The starting design was a helical minibinder of 79 residues with no reliably predicted way of sitting on its target, an MmcQ/YjbR family DNA-binding protein from Williamsia. Nothing was measured in the lab: the structures and the verdict on each change both came from computational prediction.

Target sequence: MTLSWESLCARAVELPEVTIGDHHGMGAIRFRKNVLATRPDDVVVRIMVAEDQIDETVAEFDWCTTVMWGAKPSAVAVTLAEADPEVVFDLLTDAWRRRAPKTMVARFDGL

Starting binder sequence: QISMRDLRRGLRFYDWLRRNIGDAEEAKRRAVEYYRRRYGERGGAYIRDAIEIYQEEIADDPGYDLDDNADDIVNNAKI

The two are predicted to dock like this:
């Protein structure tokens, strides 16, 4: 099935304390103040993949590219029309796990 | 326009102010206004976002080290 911003957001708000909002004029998925994903246009979503996992992610999936701030890799851009939705949901959930307190993550995982 | 380096400097400036003033909200106000004057309204907004992320991190983890994490914060604020 084709991933959409709406379906990504619907899944994202199931994560504890995740909200949909605005980030400098783009749609955004946030955990508290942290941005997990942004919607820069109709084609891509940017996911806050851990810096040390960006190269591997982009190498594995041809619908992923690197987002750069200057010379620094900062996120993964996902082409919505081509992406595997379950892979993207996993990337987003991992972005959330990186930001959420460990006790919150443990409760979510049923631990 | 404001760079990642400028934002890192701004976070360190905020952290210094916070420690010296003893009032985190006043330190934020001063740092935001300083950056607003130098880089305009967008620069003020970016540093405010970065500071607020940092504030949440140290509330959750008192051992959170700004020097180890500044790039992550500013990247998040600018993405």
């Amino acid at each position: 099935m084709t991933l959409s911003w709406e379906s990504l957001c619907a899944r994202a708000v199931e994560l504890p304390e995740v909200t949909i909002g605005d980030h400098h004029g783009m749609g955004a998925i946030r955990f508290r103040k942290n941005v997990l994903a942004t919607r820069p246009d109709d084609v891509v979503v940017r996911i806050m993949v851990a810096e040390d996992q960006i190269d591997e992610t982009v190498a594995e999936f041809d619908w992923c590219t690197t987002v750069m701030w200057g010379a620094k890799p900062s996120a993964v851009a996902v082409t919505l029309a081509e992406a595997d939705p379950e892979v993207v949901f996993d990337l987003l959930t991992d972005a959330w796990r990186r930001r959420a307190p460990k006790t919150m993550v443990a409760r979510f995982d049923g631990l | 326009q404001i760079s990642m380096r400028d934002l890192r400097r701004g976070l360190r400036f905020y952290d210094w102010l916070r420690r010296n003033i003893g009032d985190a909200e006043e330190a934020k106000r001063r740092a935001v206004e300083y950056y607003r004057r130098r880089y305009g309204e967008r620069g003020g907004a970016y540093i405010r976002d970065a500071i607020e992320i940092y504030q949440e991190e140290i509330a959750d983890d008192p051992g959170y080290d700004l020097d180890d994490n500044a790039d992550d914060i500013v990247n998040n604020a600018k993405i």

Each design was made from the best design so far, and its substitutions were carried forward only if it improved on that parent.

The first design combined N75Y in the binder's fourth helix with I79F at its C-terminal tip, and the modelled interaction got weaker. Both substitutions introduced aromatic rings, which need room and a matching surface. Neither this design nor its parent could be placed with confidence, so no particular contact explained the loss.

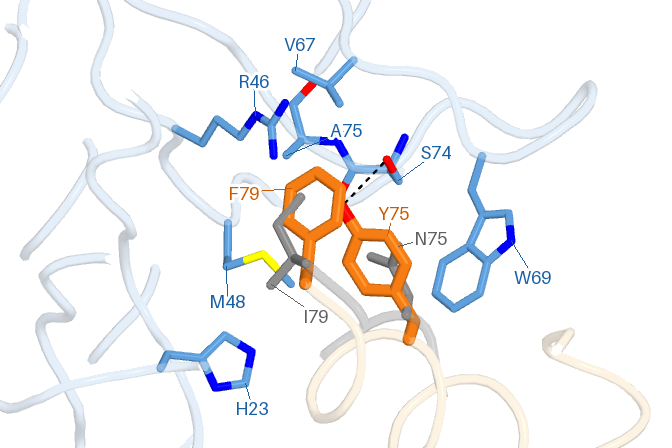
I79F and N75Y, with old side chains in gray, new ones in orange, and target residues including Arg46, Met48, Trp69 and Ser74 in blue. In every panel, a dashed line is a polar contact in that particular model; only those that persist from model to model count as bonds in the text.

E52L with E57D, both in the third helix, gave a poorer predicted binder than the start. One substitution traded an acid for a hydrophobic side chain, and the other shortened an acid by a carbon. The binder's position remained uncertain, leaving the cause open.

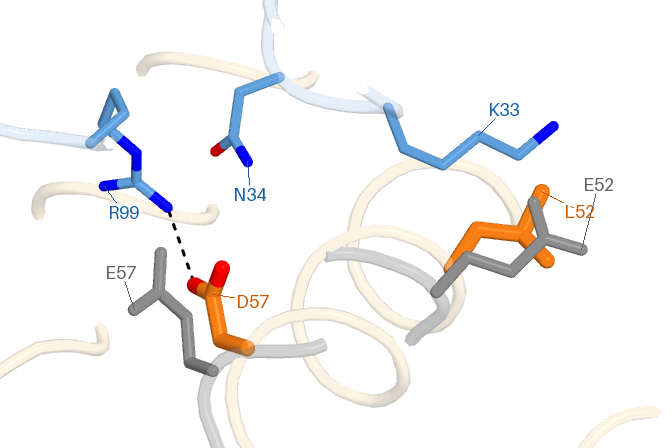
E57D and E52L with target residues Lys33, Asn34 and Arg99.

Predicted affinity was also lower with E56Y and N75W. These put large aromatics on the third and fourth helices, but the extra hydrophobic surface did not settle the binder onto any one site.

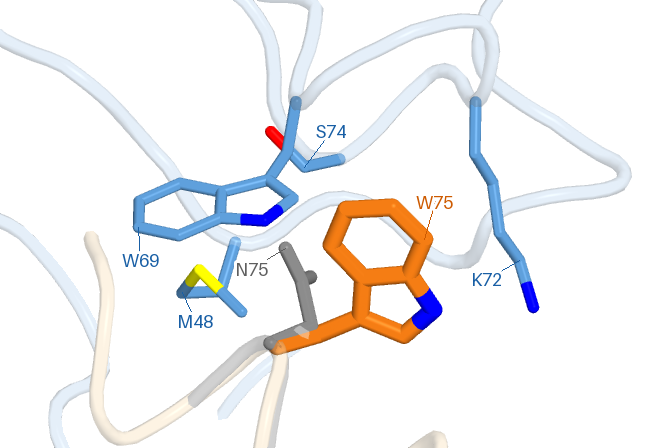
N75W with the target's Met48, Trp69, Lys72 and Ser74.

E52Q and N76D together were predicted to diminish binding. The pair moved a negative charge from the third helix to the fourth while hardly altering side-chain shape. Again there was no dependable arrangement to interpret, and the starting design stayed the best so far.

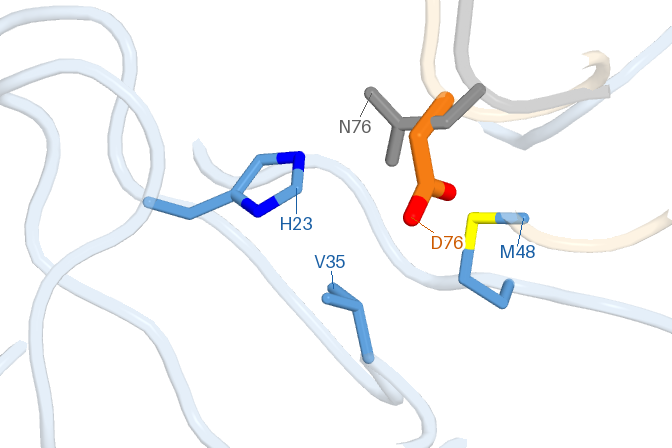
N76D with target His23, Val35 and Met48, the old binder overlaid on the new pose.

With E56S and K78M, the modelled interaction got stronger, and both substitutions were kept. The binder now took a defined position, its third and fourth helices against the target. Its Ser56 rested against target Lys33, and its Met78 against target Trp69. A flexible, nonpolar methionine suits a tryptophan ring, and a small serine may have let the helix approach closely, but their contributions could not be separated.

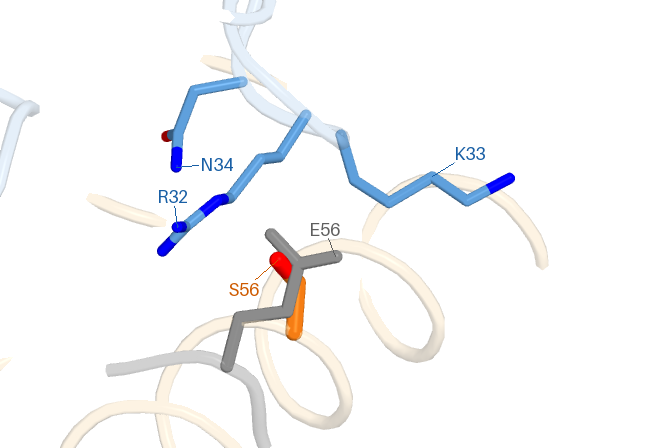
E56S with target residues Arg32, Lys33 and Asn34.

Adding E57D and N75D was predicted to be harmful. The binder's Asp57 kept a hydrogen bond to target Asn34 and gained a salt bridge to Arg99, while its Asp75 kept a hydrogen bond to target Ser74 and paired with Lys72. However, the old asparagine's packing on Ser74 and its bond to that residue's backbone disappeared. Binder Asp72 also lost target Arg99, and binder Met78 and Ile79 left target Trp69 and Val67, respectively. The new salt bridges apparently cost more than they supplied.

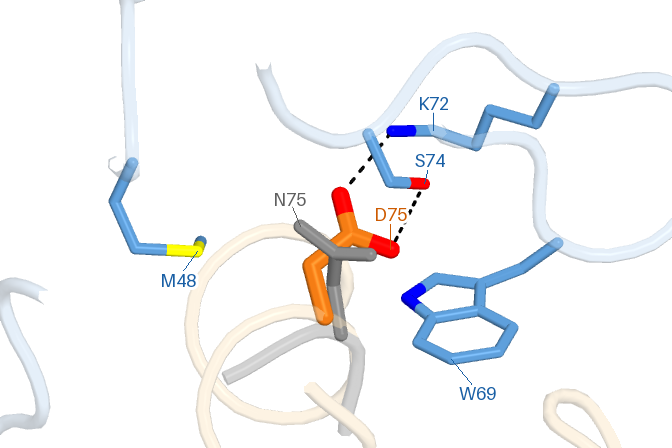
N75D shown with Met48, Trp69, Lys72 and Ser74 of the target.

M4G with A77L made a far poorer predicted binder, which no longer had a clear placement. Binder Met4, in the first helix, had lain against target Trp69, and the backbone of binder Ala77 had hydrogen-bonded to target His23 and His24. Glycine offers no side chain for packing and tends to loosen helices, while leucine may have crowded a close backbone approach.

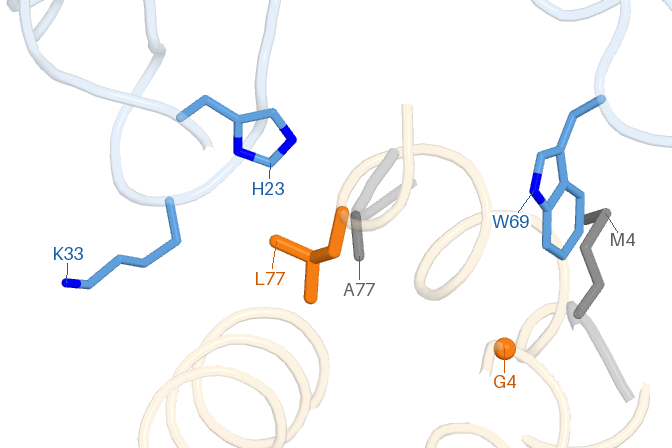
A77L and M4G with target His23, Lys33 and Trp69.

E57Q and D60I were predicted to boost binding and were carried forward. The binder's Gln57 preserved the hydrogen bond to target Asn34, with glutamate's reach but no charge. Binder position 60 gave up a salt bridge to target Arg32, and the isoleucine settled against target Pro101 instead. That nonpolar contact may have outweighed both the salt bridge and a lost contact between binder Ile79 and target Val67, although neither substitution was tested alone.

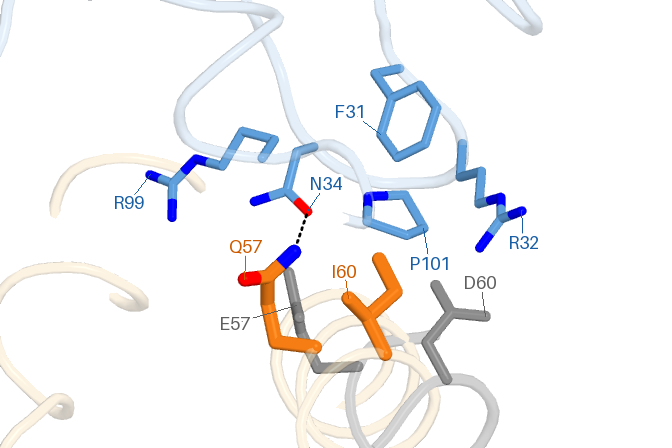
D60I and Q57 of E57Q, with target Arg32, Asn34, Arg99 and Pro101.

At the same positions, Q57Y and I60F made predicted affinity much lower. Where the glutamine had bonded to target Asn34 and the isoleucine had met Pro101, no trustworthy interface remained. This end of the third helix may have lacked room for two rings.

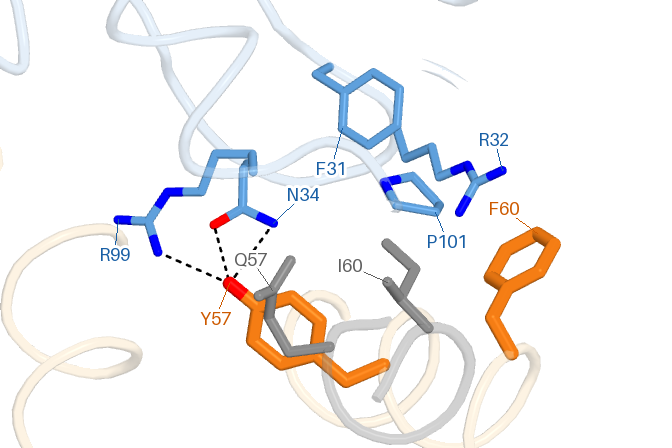
Q57Y and I60F with the target's Phe31, Arg32, Asn34 and Pro101.

The modelled interaction got weaker with R42V and I79S. Binder Arg42 had only grazed target His24, and valine made no lasting contact. Binder Ile79, by contrast, had nestled among target Val35, Arg46, Met48 and Ala75, its backbone hydrogen-bonded to Arg46. Serine retained only the Met48 contact, so emptying this largely nonpolar site was the likelier cause.

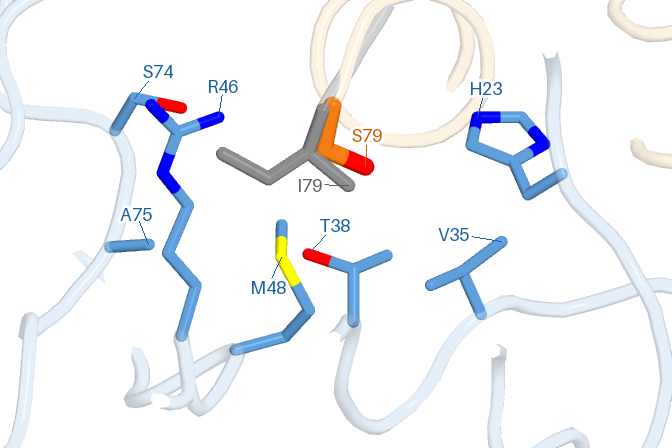
I79S with target Val35, Arg46, Met48 and Ala75.

N75K with I79T was predicted to be very harmful, and the binder lost its defined position. Lysine was probably too long to reproduce the hydrogen bonds from binder Asn75 to target Ser74, and it may have been repelled by target Lys72. Threonine branches like isoleucine but offered less nonpolar surface to the site around target Val35 and Met48.

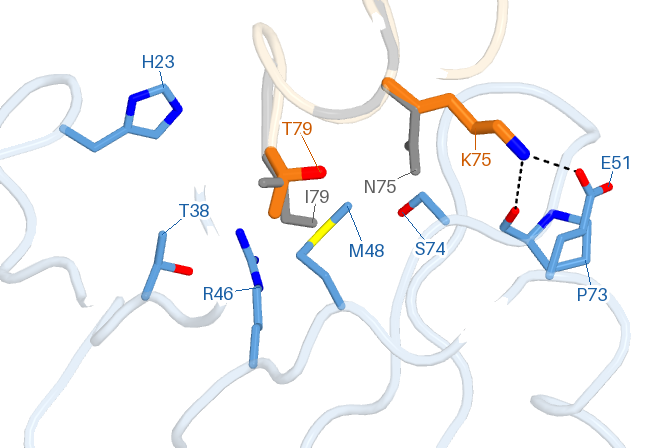
I79T and N75K with target residues Thr38, Arg46, Met48 and Ser74.

N75S with I79L gave a better predicted binder, which became the best design so far. The binder's Ser75 still hydrogen-bonded to target Ser74 and added a backbone bond to Trp69. Its Leu79 kept target Val35, Arg46 and Met48, exchanged Ala75 for Ala37 and Thr38, and bonded through its backbone to Thr38 as well as Arg46. Binder Asp71 and Asp72 gained salt bridges to target Lys72 and Arg98, respectively, though some packing on target Lys33 and Asn34 was lost. Together, the substitutions seemed to seat the fourth helix and tip better.

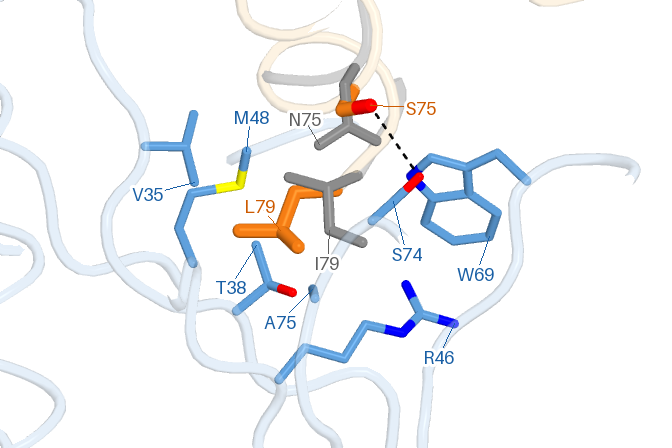
I79L and N75S with target Val35, Thr38, Arg46, Trp69 and Ser74.

I53Y alone made the modelled interaction much weaker. Binder Ile53, in the third helix, had rested on target Asn34, and with tyrosine the complex could no longer be predicted reliably. The substitution was clearly responsible, plausibly because its long ring did not fit between helix and target.

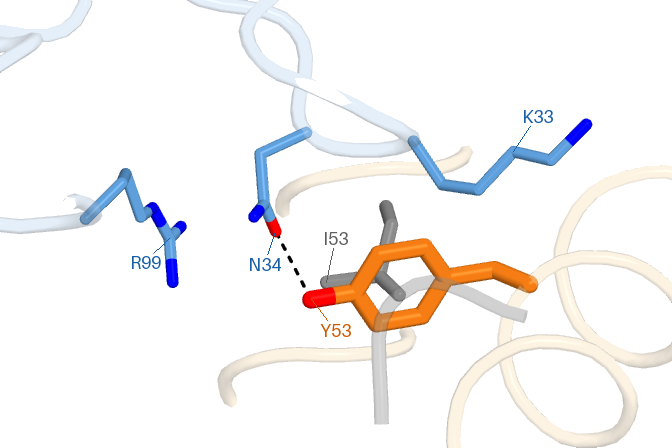
I53Y with Lys33, Asn34 and Arg99 of the target.

Y46Q and M78F were predicted to diminish binding sharply, leaving the binder's placement unresolved. Binder Tyr46 had leaned on target His24, and binder Met78 on target Trp69. Removing the ring from the first site, forcing a rigid one into the second, or both could have undone the fit.

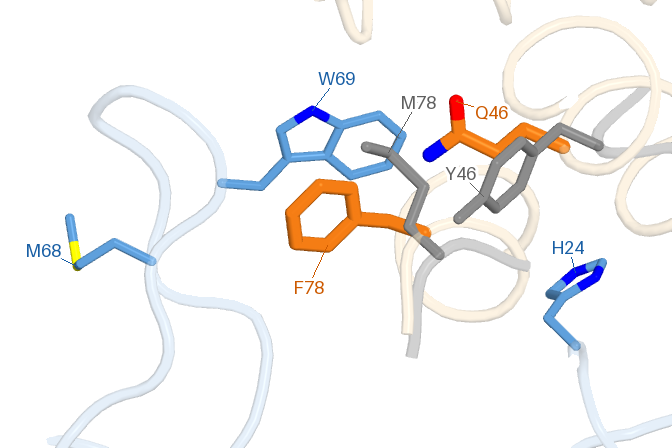
M78F and Y46Q with target His24, Met68 and Trp69.

Predicted affinity was far lower with M4Q and E52S. The binder's Gln4 still touched target Trp69 and even hydrogen-bonded to its backbone, but lost methionine's contact with target Lys72. Its Ser52 stayed against target Lys33 without glutamate's salt bridge. Binder Asp71 also lost its salt bridge to target Lys72, and binder Asn76 its packing on target Arg99. The new hydrogen bond appeared to be poor compensation.

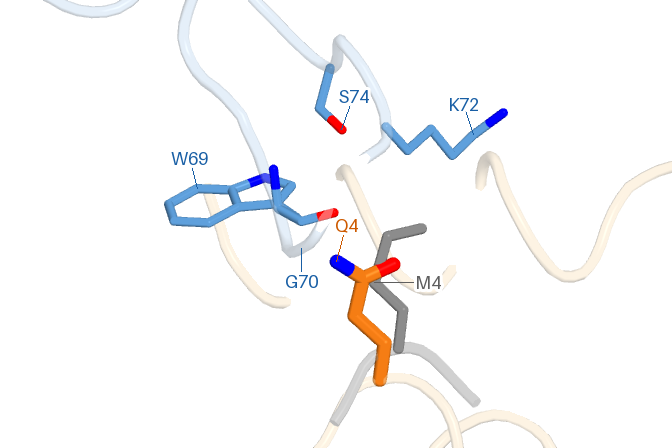
M4Q with the target's Trp69, Gly70, Lys72 and Ser74.

Y46W with D72S produced a poorer predicted binder. Tryptophan lay against target His24, as tyrosine had. Binder Asp72, however, had formed salt bridges with target Arg98 and Arg99, whereas serine managed only a hydrogen bond to Arg99, and binder Asn76 slipped away from that arginine. Losing the negative charge beside this basic patch was the more evident explanation.

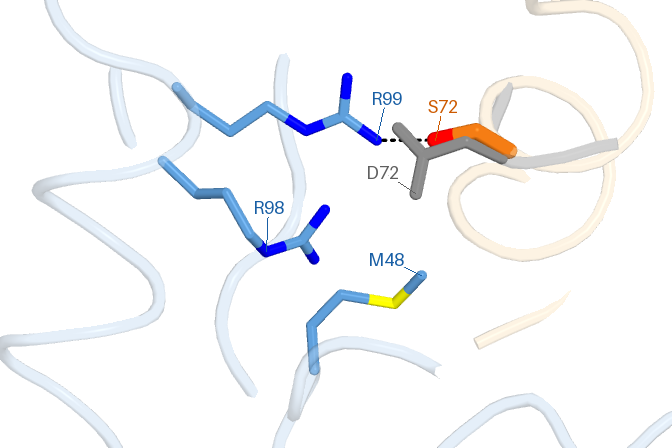
D72S with target Met48, Arg98 and Arg99.

M4F, on its own, was predicted to be helpful and was kept. Phenylalanine touched the same target residues as methionine, Trp69 and Lys72, but its broad ring probably fitted the tryptophan and the lysine's hydrocarbon stem better. That reading agreed with the poor showing of the designs carrying glycine or glutamine here. Binder Ser75 gained packing on target Ser74 while losing its backbone bond to Trp69, and the improvement came despite binder Asp71 approaching the like-charged target Glu51.

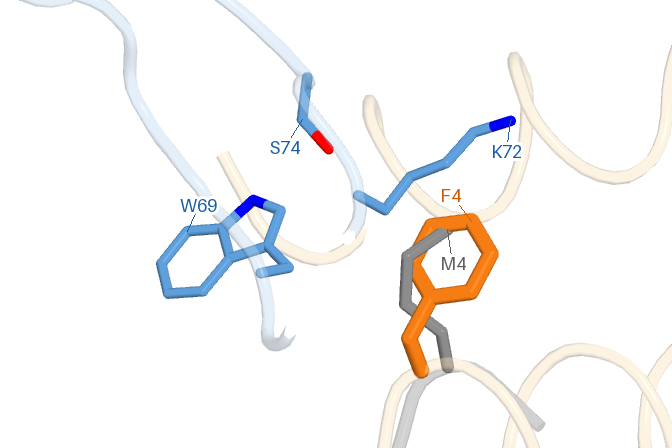
M4F with target residues Trp69, Lys72 and Ser74.

D49S and E52Y made the modelled interaction far weaker. Binder Asp49 had hydrogen-bonded to target His24, whereas serine merely brushed His23 and His24. Binder Tyr52 lay along target Lys33 but could not replace the salt bridge. A new backbone bond from binder Ala77 to target His24 and relief of the repulsion near target Glu51 seemingly did not make up for removing these acids.

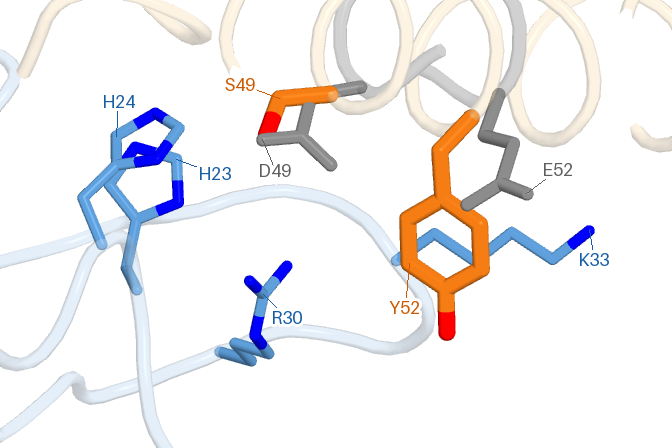
E52Y and D49S with target His23, His24, Arg30 and Lys33.

N20E with M78L was predicted to be harmless but brought no clear gain, so neither was kept. Binder position 20, in the first helix, made no persistent target contact with either side chain. Binder Leu78 met target Trp69 as methionine had, suggesting that a similarly sized aliphatic residue could do the same job.

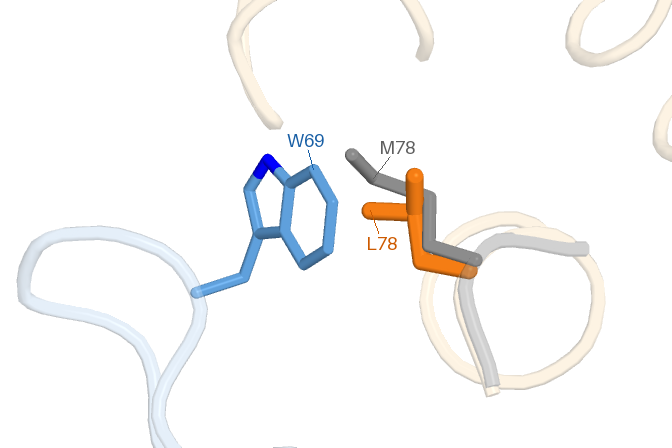
M78L with the target's Trp69.

The best design overall carried M4F, E56S, E57Q, D60I, N75S, K78M and I79L. It was a far better predicted binder than the start, with a confidently modelled interface.

Final binder sequence: QISFRDLRRGLRFYDWLRRNIGDAEEAKRRAVEYYRRRYGERGGAYIRDAIEIYQSQIAIDPGYDLDDNADDIVSNAML

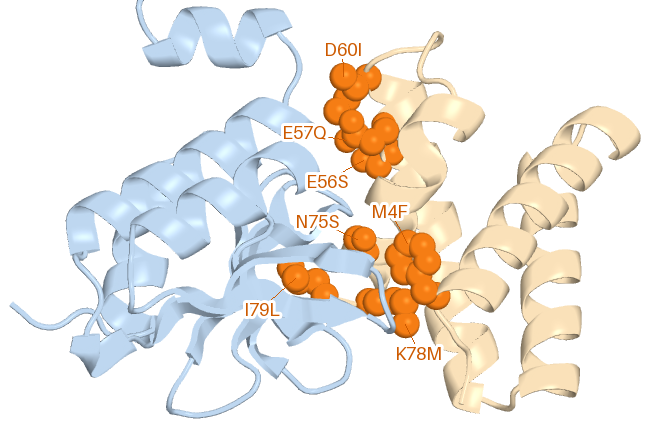
The whole final complex, with the target in pale blue, the binder in pale orange, and side chains that differ from the start as orange spheres.

For this target, the predictions favored nonpolar side chains of well-matched size. On the binder, that meant leucine at 79 for the site around target Val35 and Met48, phenylalanine at 4 and methionine or leucine at 78 for target Trp69, and isoleucines at 53 and 60 for target Asn34 and Pro101. Binder Tyr46 supplied a ring against target His24.

They also favored acids facing the target's basic residues: binder Glu52 opposite Lys33, Asp71 opposite Lys72, and Asp72 opposite Arg98 and Arg99. Hydrogen bonds completed the fit, running from binder Asp49, Gln57, Ser75 and Asn76 to target His24, Asn34, Ser74 and the Val35 backbone, respectively.

The predictions disfavored tyrosine at binder position 53. Less certainly, because the substitutions came in pairs, they disfavored added bulk at 57, 75 or 77, phenylalanine at 60 or 78, small or polar residues at 4 and 79, and removal of the acids at 49, 52 and 72. Extra acids at 57 and 75 did not help either: a new salt bridge had to be weighed against the contacts lost around it.